The target is a bacterial DUF86 domain-containing protein, and the sequence used here may be just one domain of it. The binding site is mostly helical, with an adjoining loop near the C-terminus. The binder is a nanobody (VHH), numbered sequentially along its chain rather than by an antibody scheme.

Target: MSEGRWDVYVRDMLDCCGRIEDYTAGLGRDELVDARALYDATLWNIAVLGEAASNVPDVVQRSHPEIPWADITGTRNRIVHGYGSIRDQIVWEIVSRDIPDLIPQLRALLAEAAGETDAHTGREEP

Starting binder: EVQLVESGGGLVQPGGSLRLSCAASGSISGFRYMAWYRQAPGKGRELVAGITKRGGTYYADSVKGRFTISRDNAKNTLYLQMNSLRPEDTAVYYCAFDRGYYSSGGDYDYWGQGTLVTVSS

Here is the predicted structure of the unmutated complex.
């Protein structure tokens, strides 16, 4: 019973990241774009990632500025409104750079939700 | 099935350094997340540092700039270099490995048995 309501959304975000990594493993940009089914599945998980992020409370988001919440939540609109090769490059940067950078931050956030992060030194009471 | 064995703990003076190792009995290249936790007497377990398959890292604020996590896939070993040690770093340190299956919910698949680090004058 260490579960807060918002950690469910963080778990959803992490699951999406895992699926994206699995679908794109060993692929370069052009290979991913050409693998229509995998590309569509990747796009779907990026969208769900953004939706899950939008459900994380603002107070949690403000306490974790290392996570680019606005970029994550806005990604669906960027992809839906993007054209061909511009969209493909945006997706590739998400897959190849942004997702790997995000995962350790999401794991740390889950540890915080479970009470498994440092007590702040110099604080009167946690 | 993977077994994790930590080593490198011991007694050290404040300001000193230690390097912890977590040796795995099998390949670590397939794990998505590997982490060091610590548990001081009478306290809960806390995340110290983590590293992903692609090399992304996390450090708790209390250890940033002093600790470095790394992995060596050829040696199937996770490391924690601990510099500028302080008495509050005294704890049993555990490594934890997660394959990252979708339904894991952030649970770790394997835990080591721990290695004691004591920082005391």
């Amino acid at each position: 019973m260490s579960e807060g309501r918002w950690d469910v959304y963080v778990r959803d975000m992490l699951d999406c990241c895992g699926r994206i990594e699995d679908y794109t493993a060993g692929l370069g940009r052009d290979e991913l774009v050409d693998a229509r089914a995998l590309y569509d599945a990747t796009l779907w998980n990026i969208a769900v990632l953004g939706e899950a992020a939008s459900n994380v409370p603002d107070v949690v988001q403000r306490s974790h500025p290392e996570i680019p919440w606005a970029d994550i939540t806005g990604t669906r609109n960027r992809i839906v409104h993007g054209y061909g090769s511009i969209r493909d490059q945006i997706v590739w940067e998400i897959v190849s750079r942004d997702i790997p950078d995000l995962i350790p931050q999401l794991r740390a956030l889950l540890a915080e939700a479970a009470g498994e992060t440092d007590a702040h030194t110099g604080r009167e009471e946690p | 099935e993977v077994q994790l064995v930590e080593s490198g703990g011991g007694l050290v003076q404040p300001g000193g350094s230690l390097r912890l190792s977590c040796a795995a009995s099998g390949s670590i290249s397939g794990f998505r997340y590997m982490a060091w936790y610590r548990q001081a007497p009478g306290k809960g377990r806390e995340l110290v540092a983590g590293i992903t398959k692609r090399g992304g890292t996390y450090y708790a604020d209390s250890v940033k700039g002093r600790f470095t996590i790394s992995r060596d896939n050829a040696k199937n070993t996770l490391y924690l270099q601990m510099n500028s040690l302080r008495p509050e770093d005294t704890a049993v340190y555990y490594c934890a490995f997660d394959r990252g299956y979708y339904s894991s919910g952030g649970d770790y698949d394997y835990w080591g048995q721990g290695t004691l680090v004591t920082v005391s004058s």

All structures and outcomes here come from a prediction model, and none has been tested experimentally.

In the starting model, the binder's R32, R54 and D98 form salt bridges with the target's D22, E21 and R107, respectively. Binder residues Y33, T52 and Y58 gather around target P104, while the framework meets the target's E116 to D118 loop. Each trial makes replacements in the current lead, initially this starting design, and is compared with it.

## Trial 1

G56->K, Y58->I and D98->T are predicted to weaken binding greatly. In the lead, CDR2's Y58 rests on target P104 and A108, G56 grazes P104, and CDR3's D98 pairs with target R107. The variant has no reliable pose. Losing an aromatic ring and a charge pair could explain this, though the effects cannot be separated.

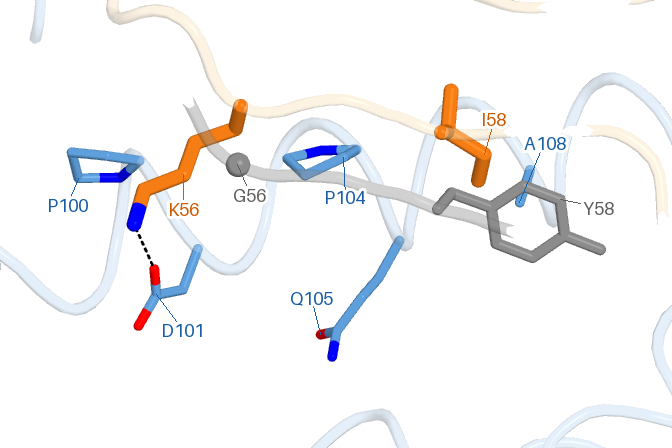
Y58->I and G56->K near target P104, Q105 and A108, with old side chains in gray, new ones in orange and target residues in blue. Dashes in these pictures mark polar contacts in a single prediction; the text goes by what most predictions agree on, which may be fewer bonds.

## Trial 2

R54->G, S104->G and Y108->L sharply reduce predicted affinity. The model cannot place this variant with confidence. In CDR3, S104 has no steady contact to lose and Y108 only brushes target R107. CDR2's R54 is the likelier cause, since glycine can neither pair with target E21 nor cover P100.

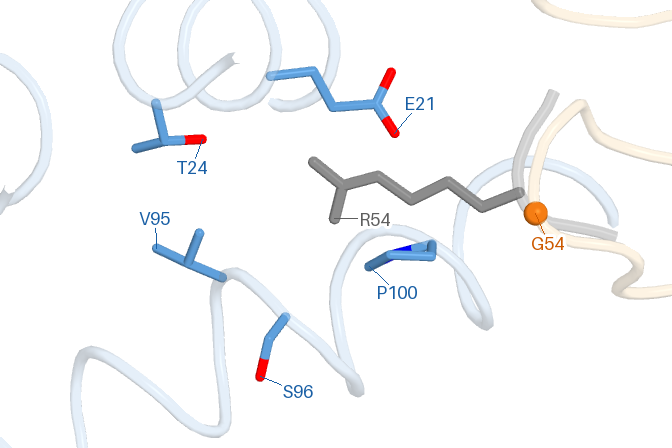
R54->G beside target E21, T24 and P100.

## Trial 3

The R54->G, Y58->H, Y102->L variant is expected to lose much of its affinity. Its placement is uncertain. The arginine is gone again, and a smaller, more polar ring replaces the tyrosine that lies on target P104 and A108. CDR3's Y102 only skims target D15 in the lead.

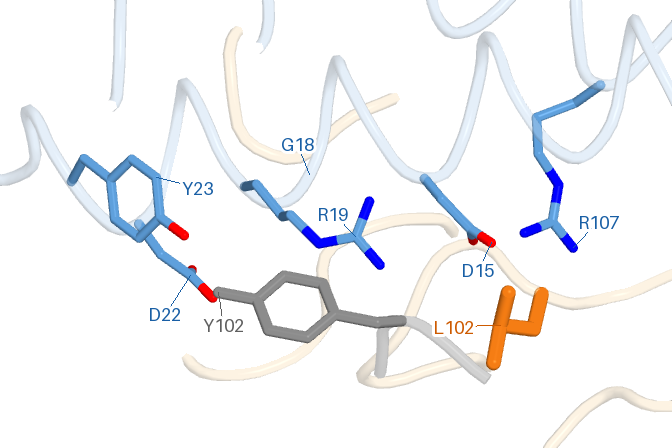
Y102->L, overlaid on the lead's pose, near target D15, R19 and D22.

## Trial 4

With D98->E and Y102->N, binding would probably be badly compromised. No dependable pose emerges. Glutamate keeps the charge that faces target R107, and Y102 makes only marginal contact, so the contacts do not explain so large a loss.

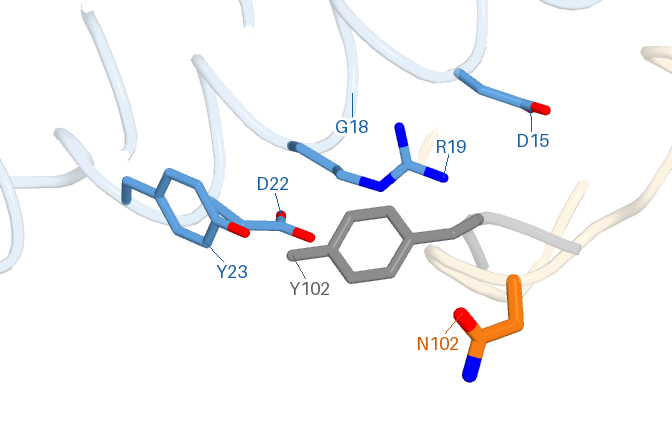
Y102->N near target D15, G18 and R19.

## Trial 5

Y102->H with D107->P is computed to be a strongly affinity-reducing change. The binder's Y102 is peripheral and its D107 has no steady target contact, yet the model no longer settles on a pose. Proline restricts the backbone and might distort CDR3, but this is conjecture.

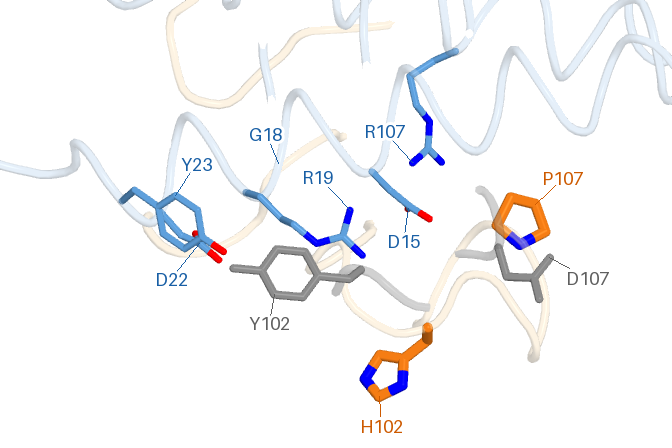
Y102->H and D107->P, overlaid on the lead's pose, with target D15, R19 and R107.

## Trial 6

G56->I, Y58->F and Y108->W probably make a far worse binder. The predicted complex is too uncertain to read. Phenylalanine keeps the ring at position 58 but drops its hydroxyl. The other replacements add bulk at the margins, near target P104 and R107, where there may be little room.

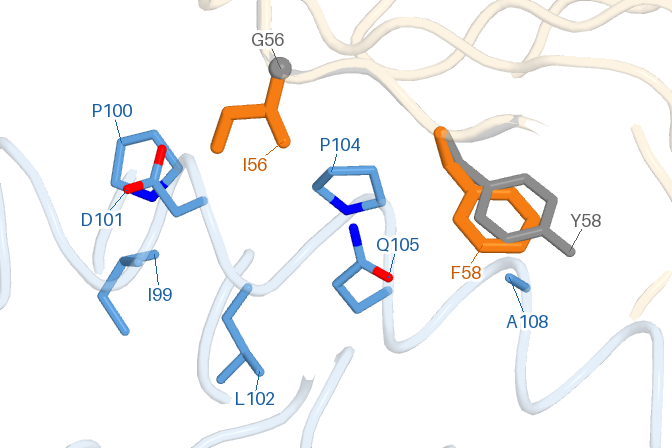
Y58->F and G56->I, overlaid on the lead's pose, near target P100, P104 and A108.

## Trial 7

R32->K and R54->G leave predicted binding much weaker than the lead's. Again there is no trustworthy pose. Lysine in CDR1 could in principle still pair with target D22, so suspicion falls more on removing the side chain at binder position 54.

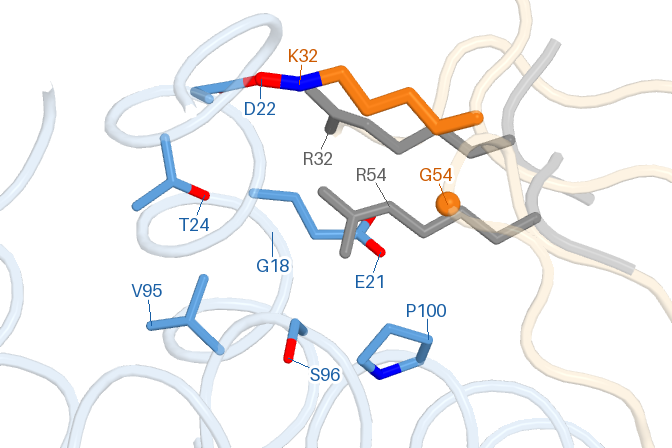
R54->G and R32->K near target E21, D22 and P100.

## Trial 8

R54->G, D98->E and Y102->R markedly lower the computed affinity. The variant finds no convincing position on the target. Besides giving up the binder's contacts with target E21 and P100, it adds a positive charge near target R19, which may be unwelcome.

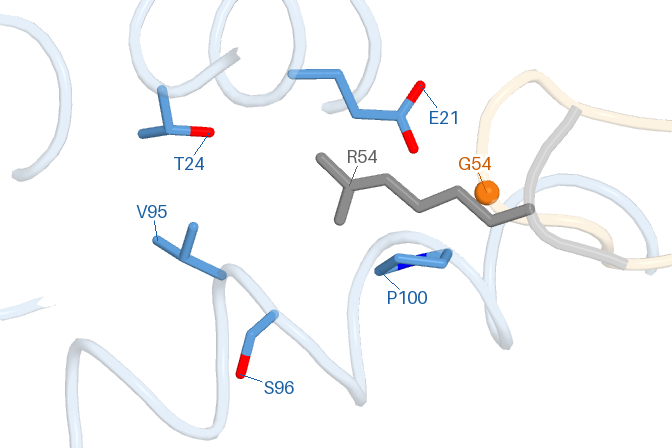
R54->G with target E21, T24, V95 and P100.

## Trial 9

The R32->S, Y33->F, D98->N variant is predicted to lose affinity heavily. No firm pose is found. Serine and asparagine remove the charges that pair with target D22 and R107, while CDR1's Y33, which lies against target P104 and R107, loses its hydroxyl. Any of these could contribute.

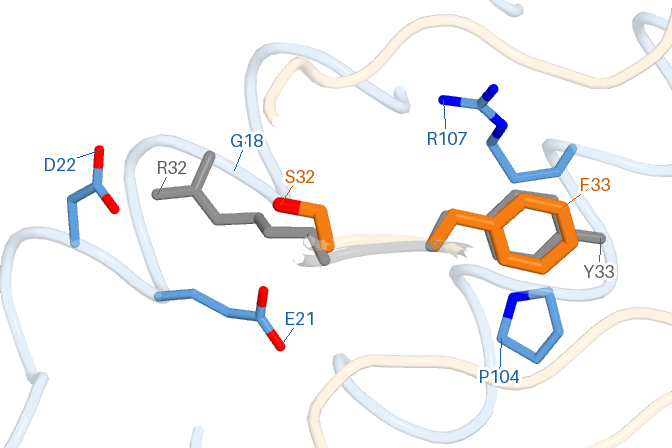
Y33->F and R32->S, overlaid on the lead's pose, near target D22, P104 and R107.

## Trial 10

If Y33->I and Y58->F are made, binding is expected to suffer severely. The model gives no clear arrangement of the complex. Both of these binder tyrosines contact target P104. Aromatic rings stack well against proline, and isoleucine's branched side chain may be a poor substitute.

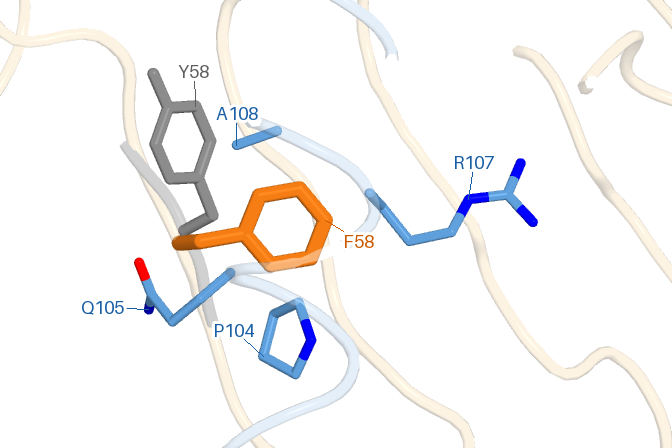
Y58->F, overlaid on the lead's pose, beside target P104 and A108.

## Trial 11

R54->N with Y58->W is, by prediction, a change that greatly reduces affinity. The pose is unresolved. Asparagine is short and neutral, so it cannot form the salt bridge to target E21, and tryptophan may be too large for the surface over target P104 and A108.

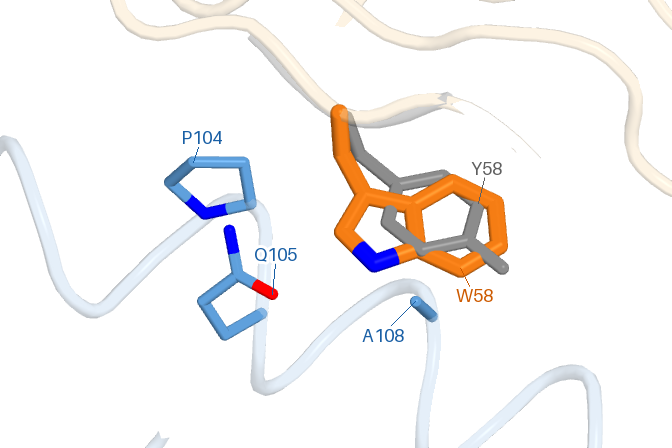
Y58->W, overlaid on the lead's pose, beside target P104, Q105 and A108.

## Trial 12

T52->S and D98->E probably make a better binder. In CDR2, S52 keeps threonine's contact with target I103 but releases P104. E98 preserves the salt bridge to target R107, despite lying near the like-charged D15.

Elsewhere in the binder, Y33 gains contact with target I103, Y102 makes a backbone hydrogen bond with R19, and R54 trades its E21 salt bridge for a hydrogen bond to the T24 backbone. Binder L47 loses contact with target A108. D98->E also appears in the unfavorable trials 4 and 8, so its effect may depend on its partners, and neither replacement can take sole credit. Both are carried into the new lead.

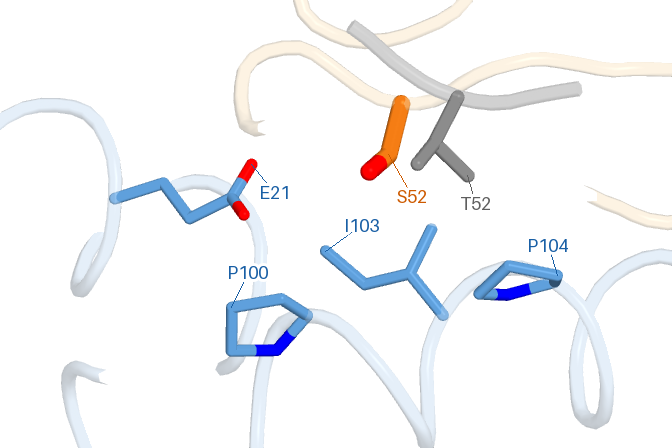
T52->S beside target P100, I103 and P104.

## Trial 13

R32->K and G100->N leave predicted binding about unchanged. K32 reproduces the arginine's packing on target G18 and its salt bridge to D22, while CDR3's N100 only grazes D22. Among small shifts elsewhere, binder K53 loses its own pairing with D22. Lysine appears tolerable here, which fits R54->G being the greater liability in trial 7. The current lead stays.

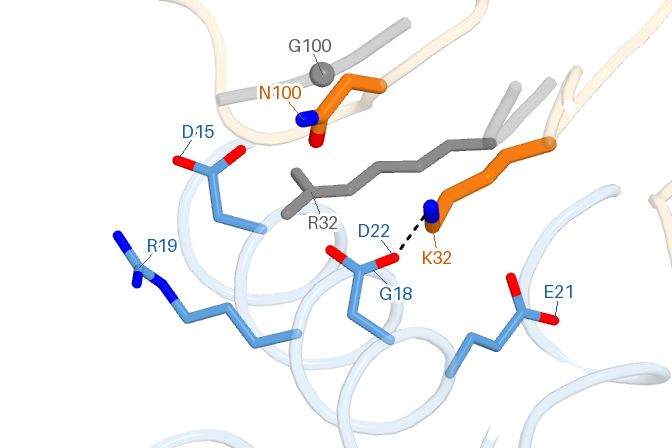
R32->K and G100->N near target G18 and D22.

## Trial 14

R54->M, S104->D and Y108->F weaken modelled affinity. Methionine still packs against target E21 and P100 but lacks arginine's hydrogen bonds to T24. In CDR3, D104 loses the backbone hydrogen bond that S104 makes with target D15, perhaps because the acids repel. F108 slips away from target R107, and binder Y102 loses its hold on R19. The loss is spread over several sites, and the replacements are dropped.

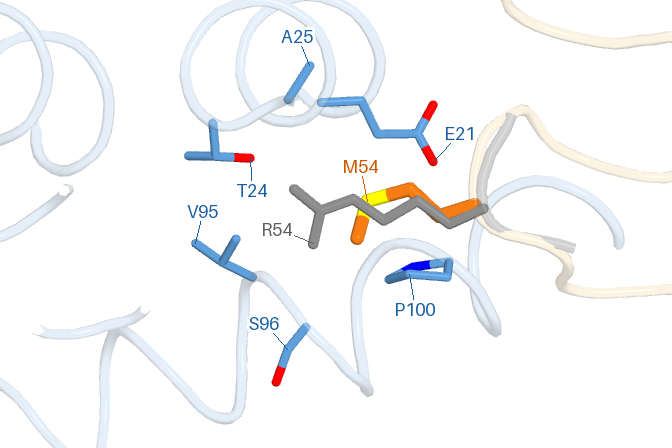
R54->M near target E21, T24 and P100.

## Trial 15

The R32->L, Y102->N, G105->K variant is predicted to gain affinity. The pose shifts, and L32 gives up the salt bridge to target D22 to nestle against G18, E21 and I103. Leucine plausibly suits the nonpolar surface offered by glycine, isoleucine and the stem of glutamate.

Neither N102 nor K105 holds a steady contact, so CDR3 loses their predecessors' hydrogen bonds to target R11, D15 and R19. Meanwhile, binder S52 gains a hydrogen bond to the target's P100 backbone, Y33 and L47 regain P104 and A108, and E98 moves clear of D15. The gain may lie in this reseating, though no replacement is tested alone. All three enter the new lead.

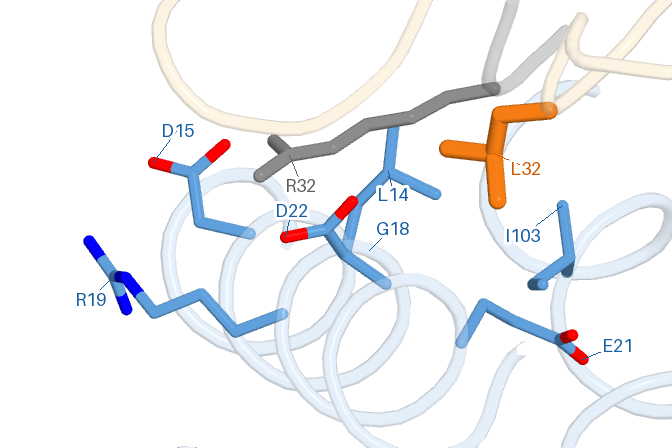
R32->L among target G18, E21, D22 and I103.

## Trial 16

With G100->N, K105->G and Y108->F, binding would probably be weaker. N100 adds a hydrogen bond to target D22, the restored G105 brushes target R11, and F108 still rests on target R107. These contacts do not account for the decline, a reminder that an extra hydrogen bond need not improve a design. The current lead is retained.

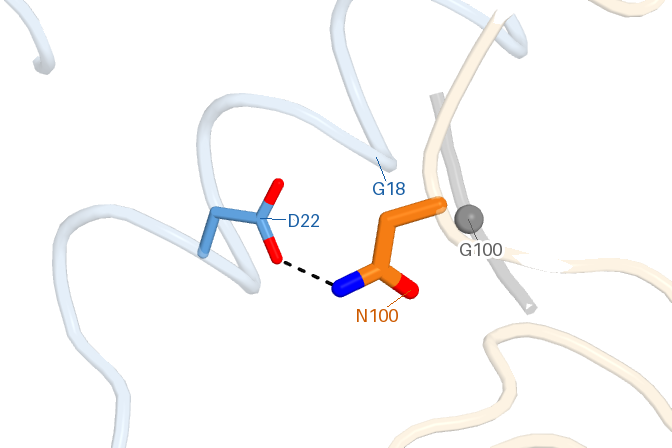
G100->N beside target G18 and D22.

## Trial 17

Y33->R, R54->P and Y101->R are expected to reduce affinity drastically. No credible pose remains. In the lead, Y33 covers target I103, P104 and R107, and CDR3's Y101 lies on target G18 and R19. Both new arginines would therefore approach target arginines, inviting repulsion, while proline cannot supply binder R54's polar contacts with E21 and T24.

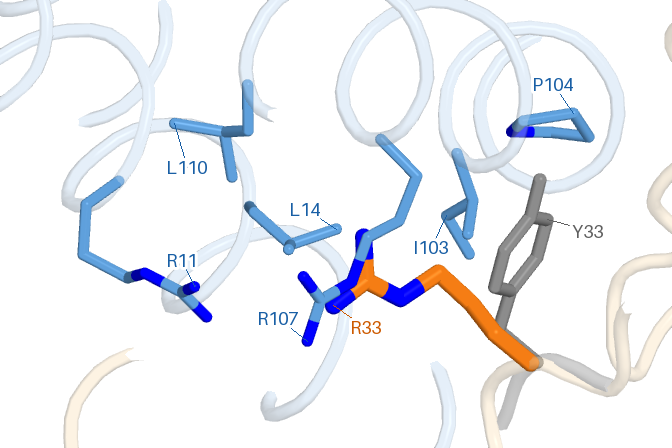
Y33->R, overlaid on the lead's pose, near target I103, P104 and R107.

## What the predictions favor

The best design comes from trial 15 and carries R32->L, T52->S, D98->E, Y102->N and G105->K. It is predicted to bind far better than the starting design, with moderate confidence in its interface.

Final binder: EVQLVESGGGLVQPGGSLRLSCAASGSISGFLYMAWYRQAPGKGRELVAGISKRGGTYYADSVKGRFTISRDNAKNTLYLQMNSLRPEDTAVYYCAFERGYNSSKGDYDYWGQGTLVTVSS

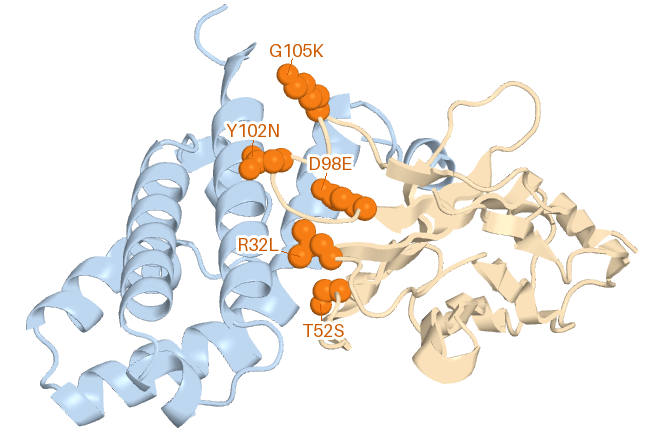
The final complex, with the target in pale blue, the binder in pale orange and side chains that differ from the start as orange spheres.

The predictions favor close packing around target P100, I103, P104 and A108. The binder supplies tyrosines at 33 and 58, a small hydroxyl side chain at 52, and a leucine at 32 that reaches from target G18 to I103. Salt bridges to target D22 appear dispensable.

Around this patch, the models favor arginine at binder position 54, for target E21 and T24, and an acid at 98, for target R107. The binder's Y101 covers target G18 and R19, and its Y108 leans on R107. Framework residues, never varied here, hold the target's loop: Y37, R45 and L47 meet E116, while R38, E46 and S62 meet D118.

The predictions argue against replacing binder Y33, R54 or Y58, neutralizing position 98, adding bulk at 56, or putting positive charges next to target R19 and R107. Because every trial combines replacements, these preferences are inferences from groups of changes.